A minibinder against the ribosomal maturation protein DarP

The target was the dual-action ribosomal maturation protein DarP, from Gammaproteobacteria.

Target sequence: MTDDFYDEQERDERPSKSEKKRQSAALQALGEEVASLPKGELAQMPVPEELKEAIATARRIKSREALRRQYQYIGKLMRKLDTDDLEKAMEERREKVQQLDRSFHELEAWRDRLIAEGMPAIDAVKSEMPGADRQKLRQLVTRAKQEAERKQPPKSARELFRYLRDLKEDSLNQGW

Starting binder sequence: MTIEQSLMAEVIYKRAKKYGDTLTFEELLEKLADGPGISEEVTSDPEFREEFRKLLEVFKELNQ

Predicted starting complex, target first:
């Protein structure tokens, strides 16, 4: 009666195969996400220098097979790390990405509404962003409609988007 | 590349992938220049372009 603890206790205490696989996959996914960060962002992350260097090396690799091996090495480094602070930083980053995506979508929606509706949408933009120039909005909308009708490159729609972006940025700087 | 620029690069890539767009490198740069605080002058810088190219390669590897 010598060796009960290592067989049954390991089976009973061991997380299921599904839990171990999920934890390892989550850690690998986190490592891959961090490895996609540009140098400036990575420099501010709570990770060791060895991991930063491993990621910089991954950026220089052109072979798909060699890059996959480099990610496996990054995963090995990740397993040594207490990832709590890194996970929080990456969650905050994902939220910023989502906020930028929503803001970009709102500008696209304004642009499309202006082109579709004309003056009522121009009035709405002026109400939301009083710095808006009505004549400039009208000119851009008119040209964007003409370009679409003539199947020309949508130069004016892009200019309209950028103008709306600049208006929104100015509004935020003035009181936000 | 600033932090804000890199966040916008990810937004542009993910939007293209979400909508099934097959965009060239130059088309992605053009869309990136529409982002806040980014201009065609910034996207013409060779160091910036190389940094963006490297990011796109990483994004493609992760999202296959």
């Amino acid at each position: 009666m010598t060796d009960d603890f290592y067989d049954e206790q390991e089976r009973d205490e061991r997380p299921s195969k599904s839990e171990k696989k999920r934890q390892s996959a989550a850690l690998q996914a986190l490592g891959e996400e961090v490895a996609s960060l540009p140098k400036g962002e990575l420099a501010q992350m709570p990770v060791p220098e060895e991991l930063k260097e491993a990621i910089a090396t991954a950026r220089r690799i052109k072979s798909r097979e060699a890059l996959r091996r480099q990610y496996q090495y990054i995963g090995k480094l990740m397993r040594k790390l207490d990832t709590d602070d890194l996970e929080k930083a990456m969650e905050e980053r994902r939220e910023k990405v989502q906020q930028l995506d929503r803001s970009f979508h709102e500008l696209e929606a304004w642009r499309d509404r202006l082109i579709a509706e004309g003056m009522p949408a121009i009035d709405a933009v002026k109400s939301e962003m009083p710095g808006a120039d009505r004549q400039k909005l009208r000119q851009l909308v008119t040209r964007a409609k003409q370009e679409a009708e003539r199947k020309q490159p949508p130069k004016s729609a892009r200019e309209l988007f950028r103008y709306l972006r600049d208006l929104k940025e100015d509004s935020l700087n003035q009181g936000w | 590349m600033t932090i804000e620029q890199s966040l916008m690069a990810e937004v542009i890539y993910k939007r293209a992938k979400k909508y099934g767009d097959t965009l060239t490198f130059e088309e992605l740069l053009e869309k990136l220049a529409d982002g806040p605080g980014i201009s065609e002058e910034v996207t013409s810088d060779p160091e910036f372009r190389e940094e963006f190219r490297k990011l796109l390669e990483v994004f493609k590897e992760l999202n296959q």

All structures and outcomes described here were predicted by computation, not measured.

1. The first mutation, M1W, put tryptophan at the binder's N-terminus, where Met1 had made no lasting contact with the target. By the model's reckoning, the variant was a far weaker binder than the starting sequence, which remained the working design. It could not be placed reliably on the target, and the contacts offered no explanation.

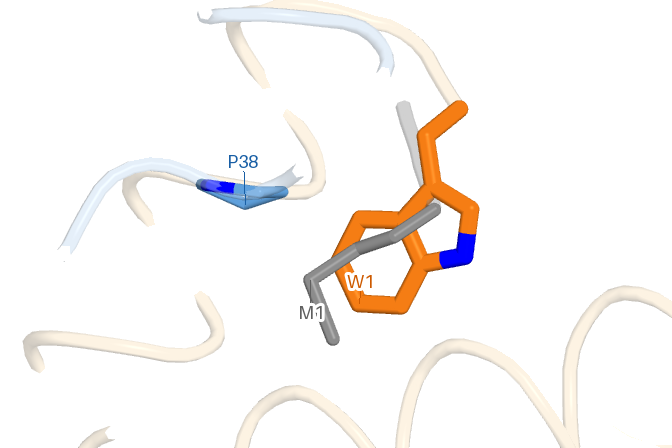
M1W with the target's Pro38, showing the old side chain in gray, the new one in orange and the target residue in blue. These views use one predicted model apiece and draw its polar contacts as dashes; only those that persist from model to model count as bonds in the text.

2. This step paired I12L with K54E. Ile12, in the binder's first helix, had rested against the target's Phe104, while Lys54, in the fourth, had grazed the target's Arg59. Carrying both mutations, the binder was impaired in predicted binding, and the pair was dropped. Leu12 still met Phe104, Glu54 found no regular partner, and the binder's Glu30 lost its packing against target Arg158. Leucine's different branching may have fitted the ring less well, though this step could not separate the mutations.

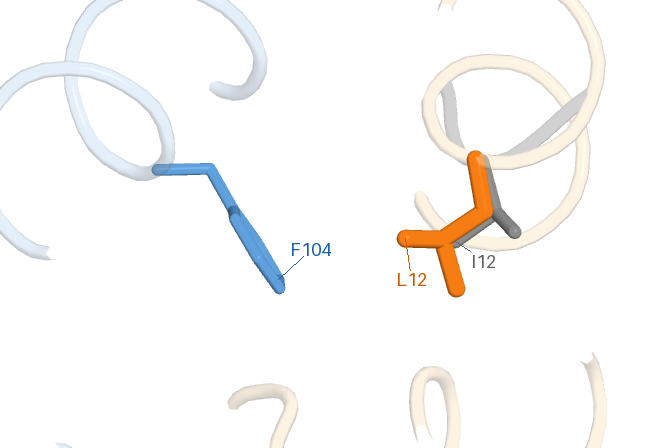
I12L beside the target's Phe104.

3. G35F added an aromatic ring to the binder's second helix, where the backbone of Gly35 had hydrogen-bonded to the target's Arg165. The mutation was judged likely to be detrimental to binding, and the working design stood. Phe35 reached target Phe104, but the hydrogen bond disappeared, as did the contact of the binder's Met8 with Phe104 and some packing by the fourth helix. In this setting, the ring seemed to displace existing interactions without seating deeply enough to repay them.

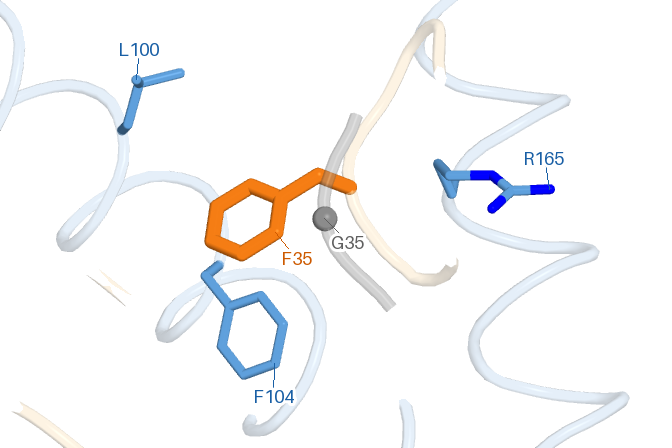
G35F with the target's Leu100, Phe104 and Arg165.

4. K54E was next made alone, reversing the charge of a binder residue that had only brushed target Arg59. It was predicted to leave the binder about as able to bind, and was not kept. Glu54 made no lasting contact, and the binder's Glu30, Phe59 and Glu61 lost packing at little apparent cost. This pointed to I12L as the likelier source of harm in step 2.

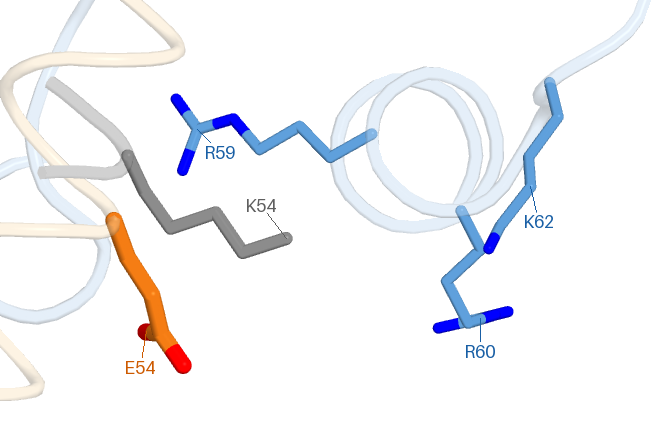
K54E with the target's Arg59, Arg60 and Lys62.

5. R15W and A33D came together. The binder's Arg15 had formed salt bridges with target Asp101 and Glu108 and lain against Phe104, while the backbone of its Ala33 had hydrogen-bonded to target Arg165. The modelled hold on the target became far looser, and both were discarded. No dependable pose emerged. Tryptophan could not have preserved the salt bridges, and aspartate may have unsettled an already acidic stretch of helix, but neither could be blamed individually.

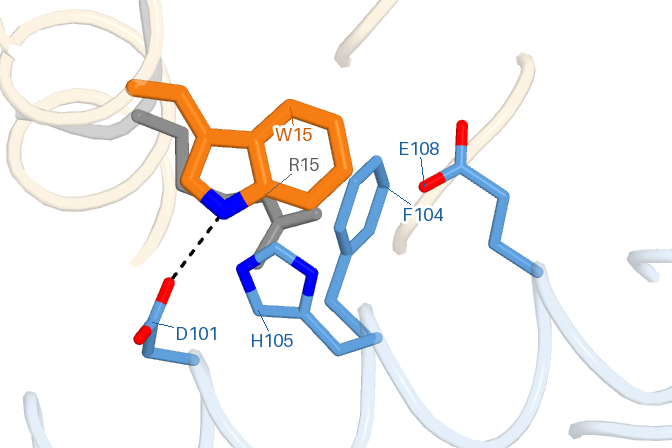
R15W among the target's Asp101, Phe104, His105 and Glu108.

6. E30G was combined with L62F. The binder's Glu30 had held target Arg158 through packing, a salt bridge and a backbone hydrogen bond, and its Leu62 had leaned on target Glu32. The model rated the variant about as good a binder as the working design, which was retained. Gly30 scarcely reached Arg158, whereas Phe62 settled against target Ala35, Ser36 and Tyr71 as its neighbours Phe59 and Glu61 lost contacts. A gain may have offset a loss, or neither site may have mattered much.

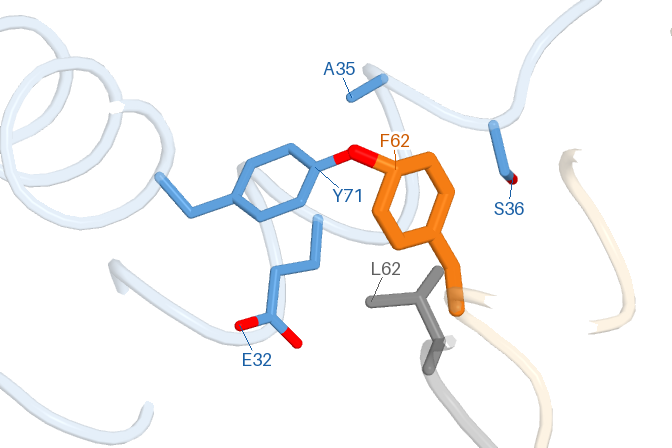
L62F with the target's Glu32, Ala35, Ser36 and Tyr71.

7. V11K changed a first-helix valine that had nestled among the target's Val97, Leu100 and Asp101. With this mutation, the binder was severely impaired in computed binding, so valine stayed. The variant had no reliable placement. Despite the nearby aspartate, a long, charged side chain probably could not occupy this close, largely nonpolar site without a heavy cost in crowding and lost hydration.

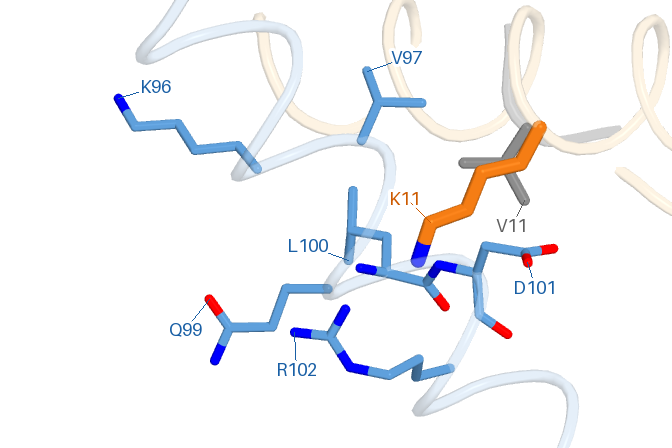
V11K laid onto the earlier design's pose, with target residues including Val97, Leu100 and Asp101.

8. I12R and R15V altered two binder residues that had both touched target Phe104, with Arg15 also bridging to Asp101 and Glu108. The pair was expected to be detrimental to binding and was set aside. The binder adopted a different pose, in which Arg12 merely grazed target Ser36 and Val15 had no consistent partner. Putting a charge at a hydrophobic contact while removing the salt bridges plausibly undermined the original arrangement.

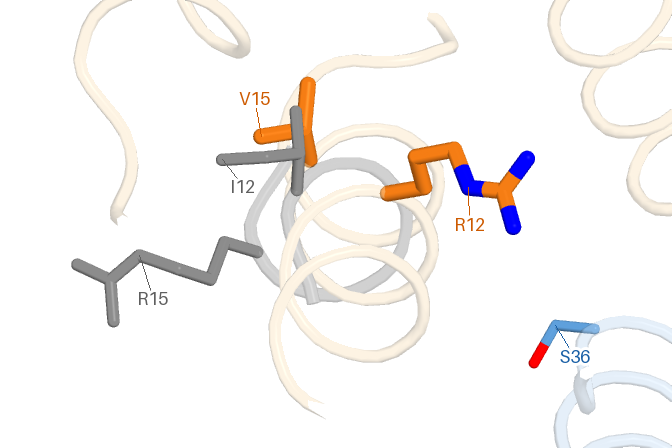
R15V and I12R with the target's Ser36, the old binder laid onto the new pose.

9. S6R enlarged a first-helix serine that had touched the target's Pro38 and Glu41 and hydrogen-bonded to the latter. The mutation was predicted to leave the binder less able to bind, and was rejected. Arg6 only skimmed Glu41, forming no salt bridge, and the binder's Phe59, Glu61 and Leu62 lost their packing. Arginine may have been too long to place its charge usefully here.

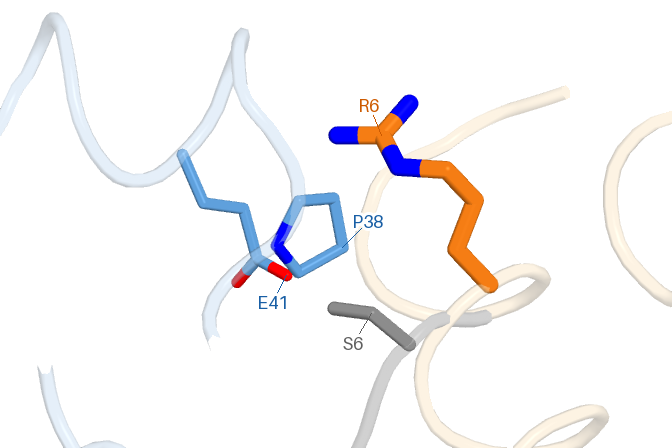
S6R beside the target's Pro38 and Glu41.

10. G35W returned to the binder glycine whose backbone had bonded to target Arg165. The computed effect was a looser hold, and the working design was unchanged. Trp35 lay against target Leu100, Ser103 and Phe104, and the binder's Ile3 gained target Gln44, but the hydrogen bond was lost along with packing by the binder's Glu30 and Glu61. As in step 3, the helix as it then stood seemed unable to accommodate a ring without sacrifices.

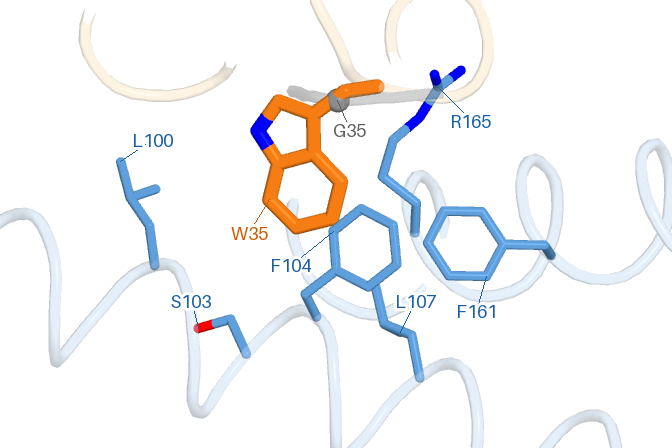
G35W with the target's Leu100, Ser103, Phe104, Leu107, Phe161 and Arg165.

11. E10A shortened a first-helix glutamate that had formed a salt bridge with target Arg93 and touched Val97. By the model's estimate, the variant bound about as well as the working design, and it was not adopted. Ala10 kept only a glancing contact with Arg93. The bridge apparently contributed little overall, as is common for ion pairs that compete with water.

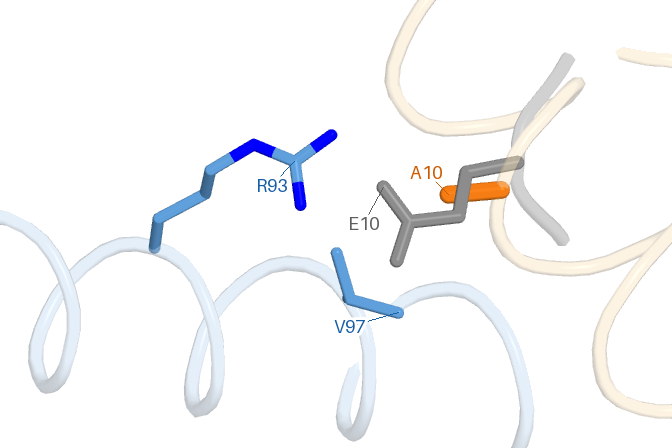
E10A beside the target's Arg93 and Val97.

12. P36A replaced a proline in the binder's second helix that had lightly touched target Arg165 and Glu169. Carrying P36A, the binder was greatly improved in predicted binding and became the working design. Ala36 itself only brushed Arg165. The binder's Ile3 gained target Gln44, while its Phe59, Glu61 and Leu62 lost packing. These contacts did not explain so large a gain. Proline restricts the backbone and lacks an amide hydrogen, so alanine may have let the helix settle more favorably.

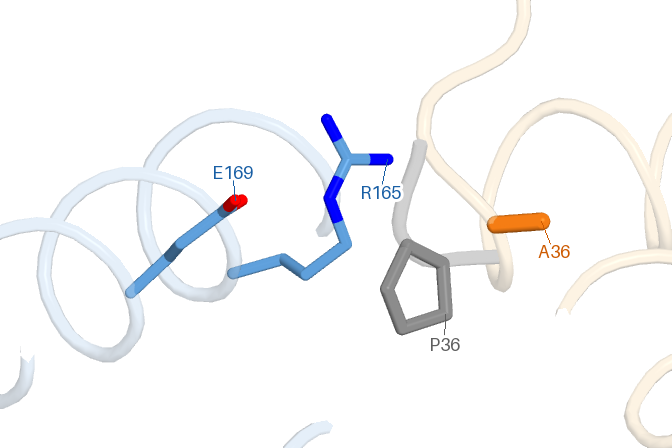
P36A with the target's Arg165 and Glu169.

13. S6L and G35F were introduced on this new background. The binder's Ser6 had touched target Pro38 and hydrogen-bonded to Glu41, and its Gly35 had been just within reach of target Phe104, Phe161 and Arg165. The pair was judged likely to benefit binding and was carried forward. Leu6 rested on Glu41. Phe35 sat among target Leu100, Ser103, Phe104, Leu107 and Phe161, with its backbone hydrogen-bonded to Arg165. The binder's Glu4 and Lys31 gained salt bridges to target Lys96 and Glu108, respectively, and its Val11 replaced Met8 against Phe104. Meanwhile its Arg15 released Glu108, and its Asp34 lost a backbone bond to Arg165. The contrast with step 3 suggested that removing Pro36 had allowed the ring to seat, although the share due to S6L was not isolated.

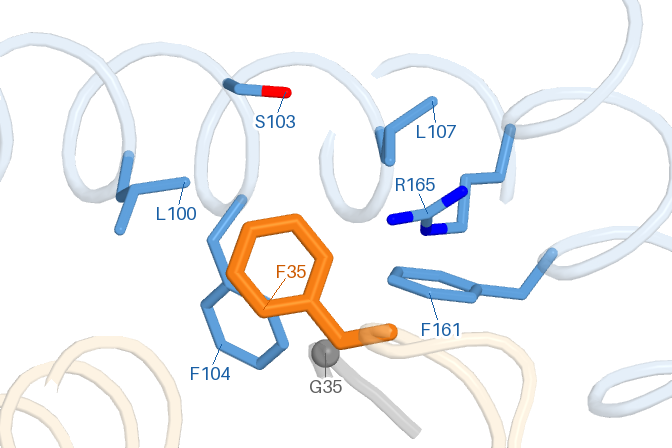
G35F among the target's Leu100, Ser103, Phe104, Leu107, Phe161 and Arg165.

14. L7M and R15Y both fell in the first helix. Leu7 had lain against target Arg93, Lys96 and Leu100, while Arg15 had bridged to target Asp101 and touched Phe104 and His105. The mutations were predicted to leave the binder about as able to bind, and neither was kept. Met7 preserved leucine's contacts and added target Val97. Tyr15 kept Phe104 and His105 and exchanged the salt bridge for packing and a hydrogen bond with target Glu108. Both appeared to be serviceable substitutes.

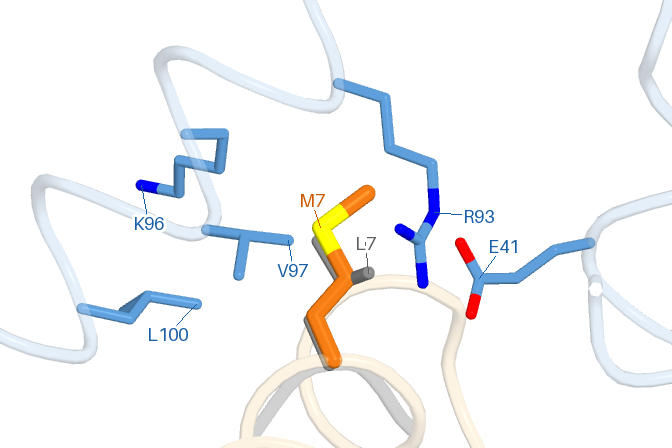
L7M with the target's Glu41, Arg93, Lys96, Val97 and Leu100.

15. I12A trimmed the binder's isoleucine that had pressed against target Phe104. The predicted hold loosened, and isoleucine was retained. Ala12 hardly reached the ring, and the binder's Leu7 lost target Leu100. Its Arg15 regained the bridge to target Glu108, and its Lys31 no longer lay near the like-charged target Arg111, but these changes apparently could not replace the hydrophobic packing.

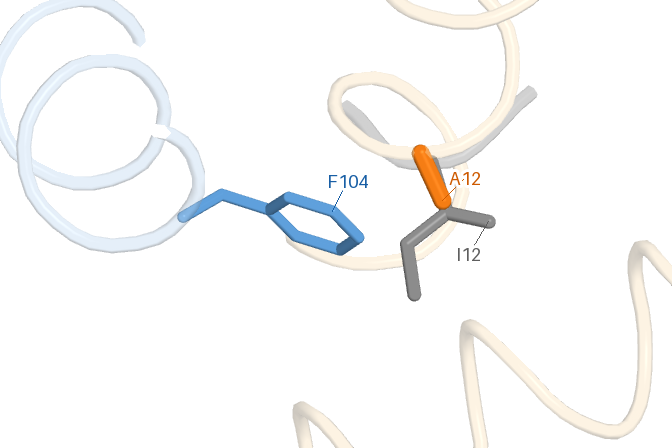
I12A beside the target's Phe104.

16. T22E placed a negative charge in a binder loop, where Thr22 had made no sustained contact with the target. In the model, the variant was about as good a binder as the working design, which stayed in place. Glu22 was equally unengaged, presumably too distant from the target for its charge to matter.

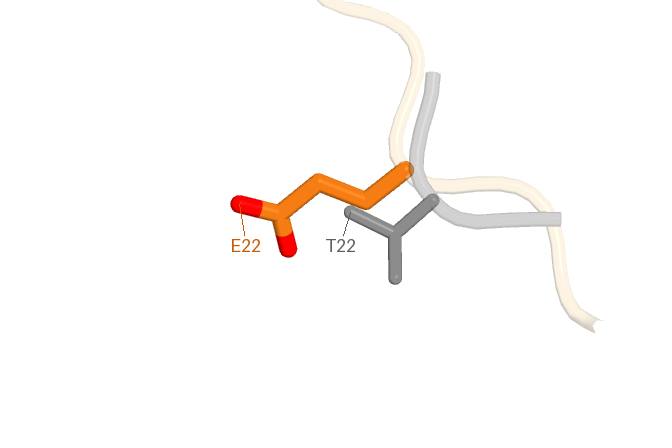
T22E, with no target residue near enough to be drawn.

17. R15Y was then paired with Y19K. The binder's Arg15 had engaged target Asp101, Phe104 and His105, whereas Tyr19, a turn farther along the helix, had no regular partner. With both mutations, the binder was essentially unchanged in computed binding, and they were not taken forward. Tyr15 again lay against target Phe104, His105 and Glu108, hydrogen-bonding to the last, and Lys19 stayed free. The Asp101 bridge thus seemed replaceable when packing and another polar contact were supplied.

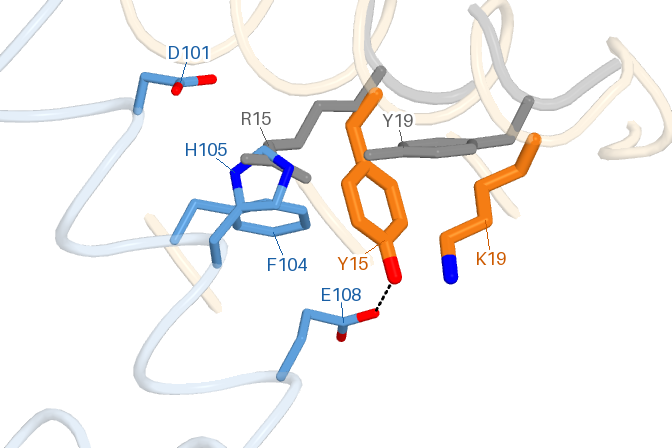
R15Y and Y19K with the target's Asp101, Phe104, His105 and Glu108.

18. L6R and F35I changed the binder's leucine against target Glu41 and its phenylalanine among target Leu100, Ser103, Phe104, Leu107 and Phe161. The pair was expected to be strongly detrimental to binding and was discarded. Arg6 made no lasting contact, and Ile35 reached only Phe104 and Phe161, without the backbone bond to target Arg165. The binder's Val11 lost Leu100 and Phe104, and its Arg15 replaced Lys31 at target Glu108. Isoleucine probably underfilled the ring's site, but arginine at position 6 had been unfavorable in step 9 and may have shared the blame.

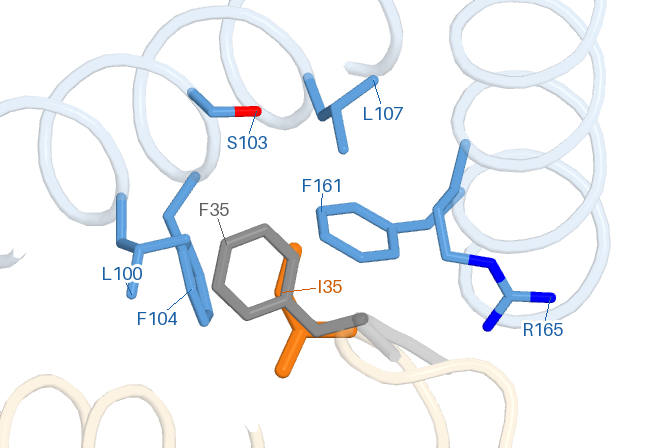
F35I with the target's Leu100, Ser103, Phe104, Leu107, Phe161 and Arg165.

19. E30D shortened the binder's glutamate that had packed and formed a salt bridge with target Arg158, and F59W enlarged a fourth-helix residue that had grazed target Pro38. Together they were modelled as leaving the binder about as able to bind, and were not adopted. Asp30 kept both interactions, Trp59 only skimmed target Ser36 and Pro38, and the binder's Leu6 gained contact with Pro38. Either acid seemed adequate, and the larger ring found little to cover.

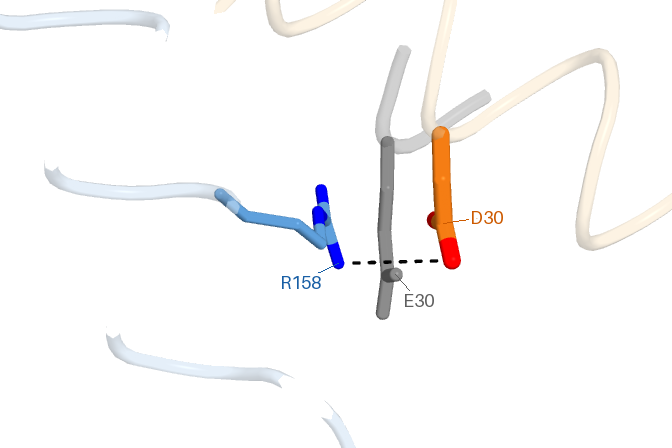
E30D beside the target's Arg158.

The best design overall was that of step 13, which carried S6L, G35F and P36A. It had a confidently modelled interface and was predicted to bind far better than the start.

Final binder sequence: MTIEQLLMAEVIYKRAKKYGDTLTFEELLEKLADFAGISEEVTSDPEFREEFRKLLEVFKELNQ

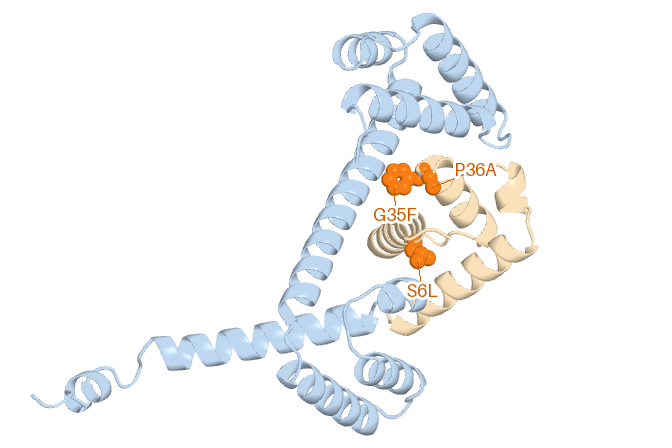
The whole final complex, with the target pale blue, the binder pale orange and the side chains changed by S6L, G35F and P36A as orange spheres.

The predictions favored a binder that covered the target's hydrophobic surface around Leu100 and Phe104 from two helices. The first supplied nonpolar side chains at positions 7, 8, 11 and 12, with leucine or methionine acceptable at 7, valine preferred to lysine at 11, and isoleucine preferred at 12. The second supplied Phe35, which extended the coverage to target Leu107 and Phe161 but was favored only in the company of Ala36 and Leu6. Replacing the proline at 36 was the one gain traceable to a single mutation.

Around this core, the favored binder offered complementary charges: Glu4 to target Lys96, Lys31 to target Glu108, acids at 30 and 34 to target Arg158, and Asp34 also to target Arg162. Position 15 accepted arginine or tyrosine, each combining packing with a polar bond, while the mutations tried at 10, 19, 22, 54, 59 and 62 appeared to matter little. The predictions argued against positive charge at binder positions 6 and 11, and probably 12, as well as a small side chain at 12, tryptophan at the N-terminus, and a large ring at 35 while proline remained beside it.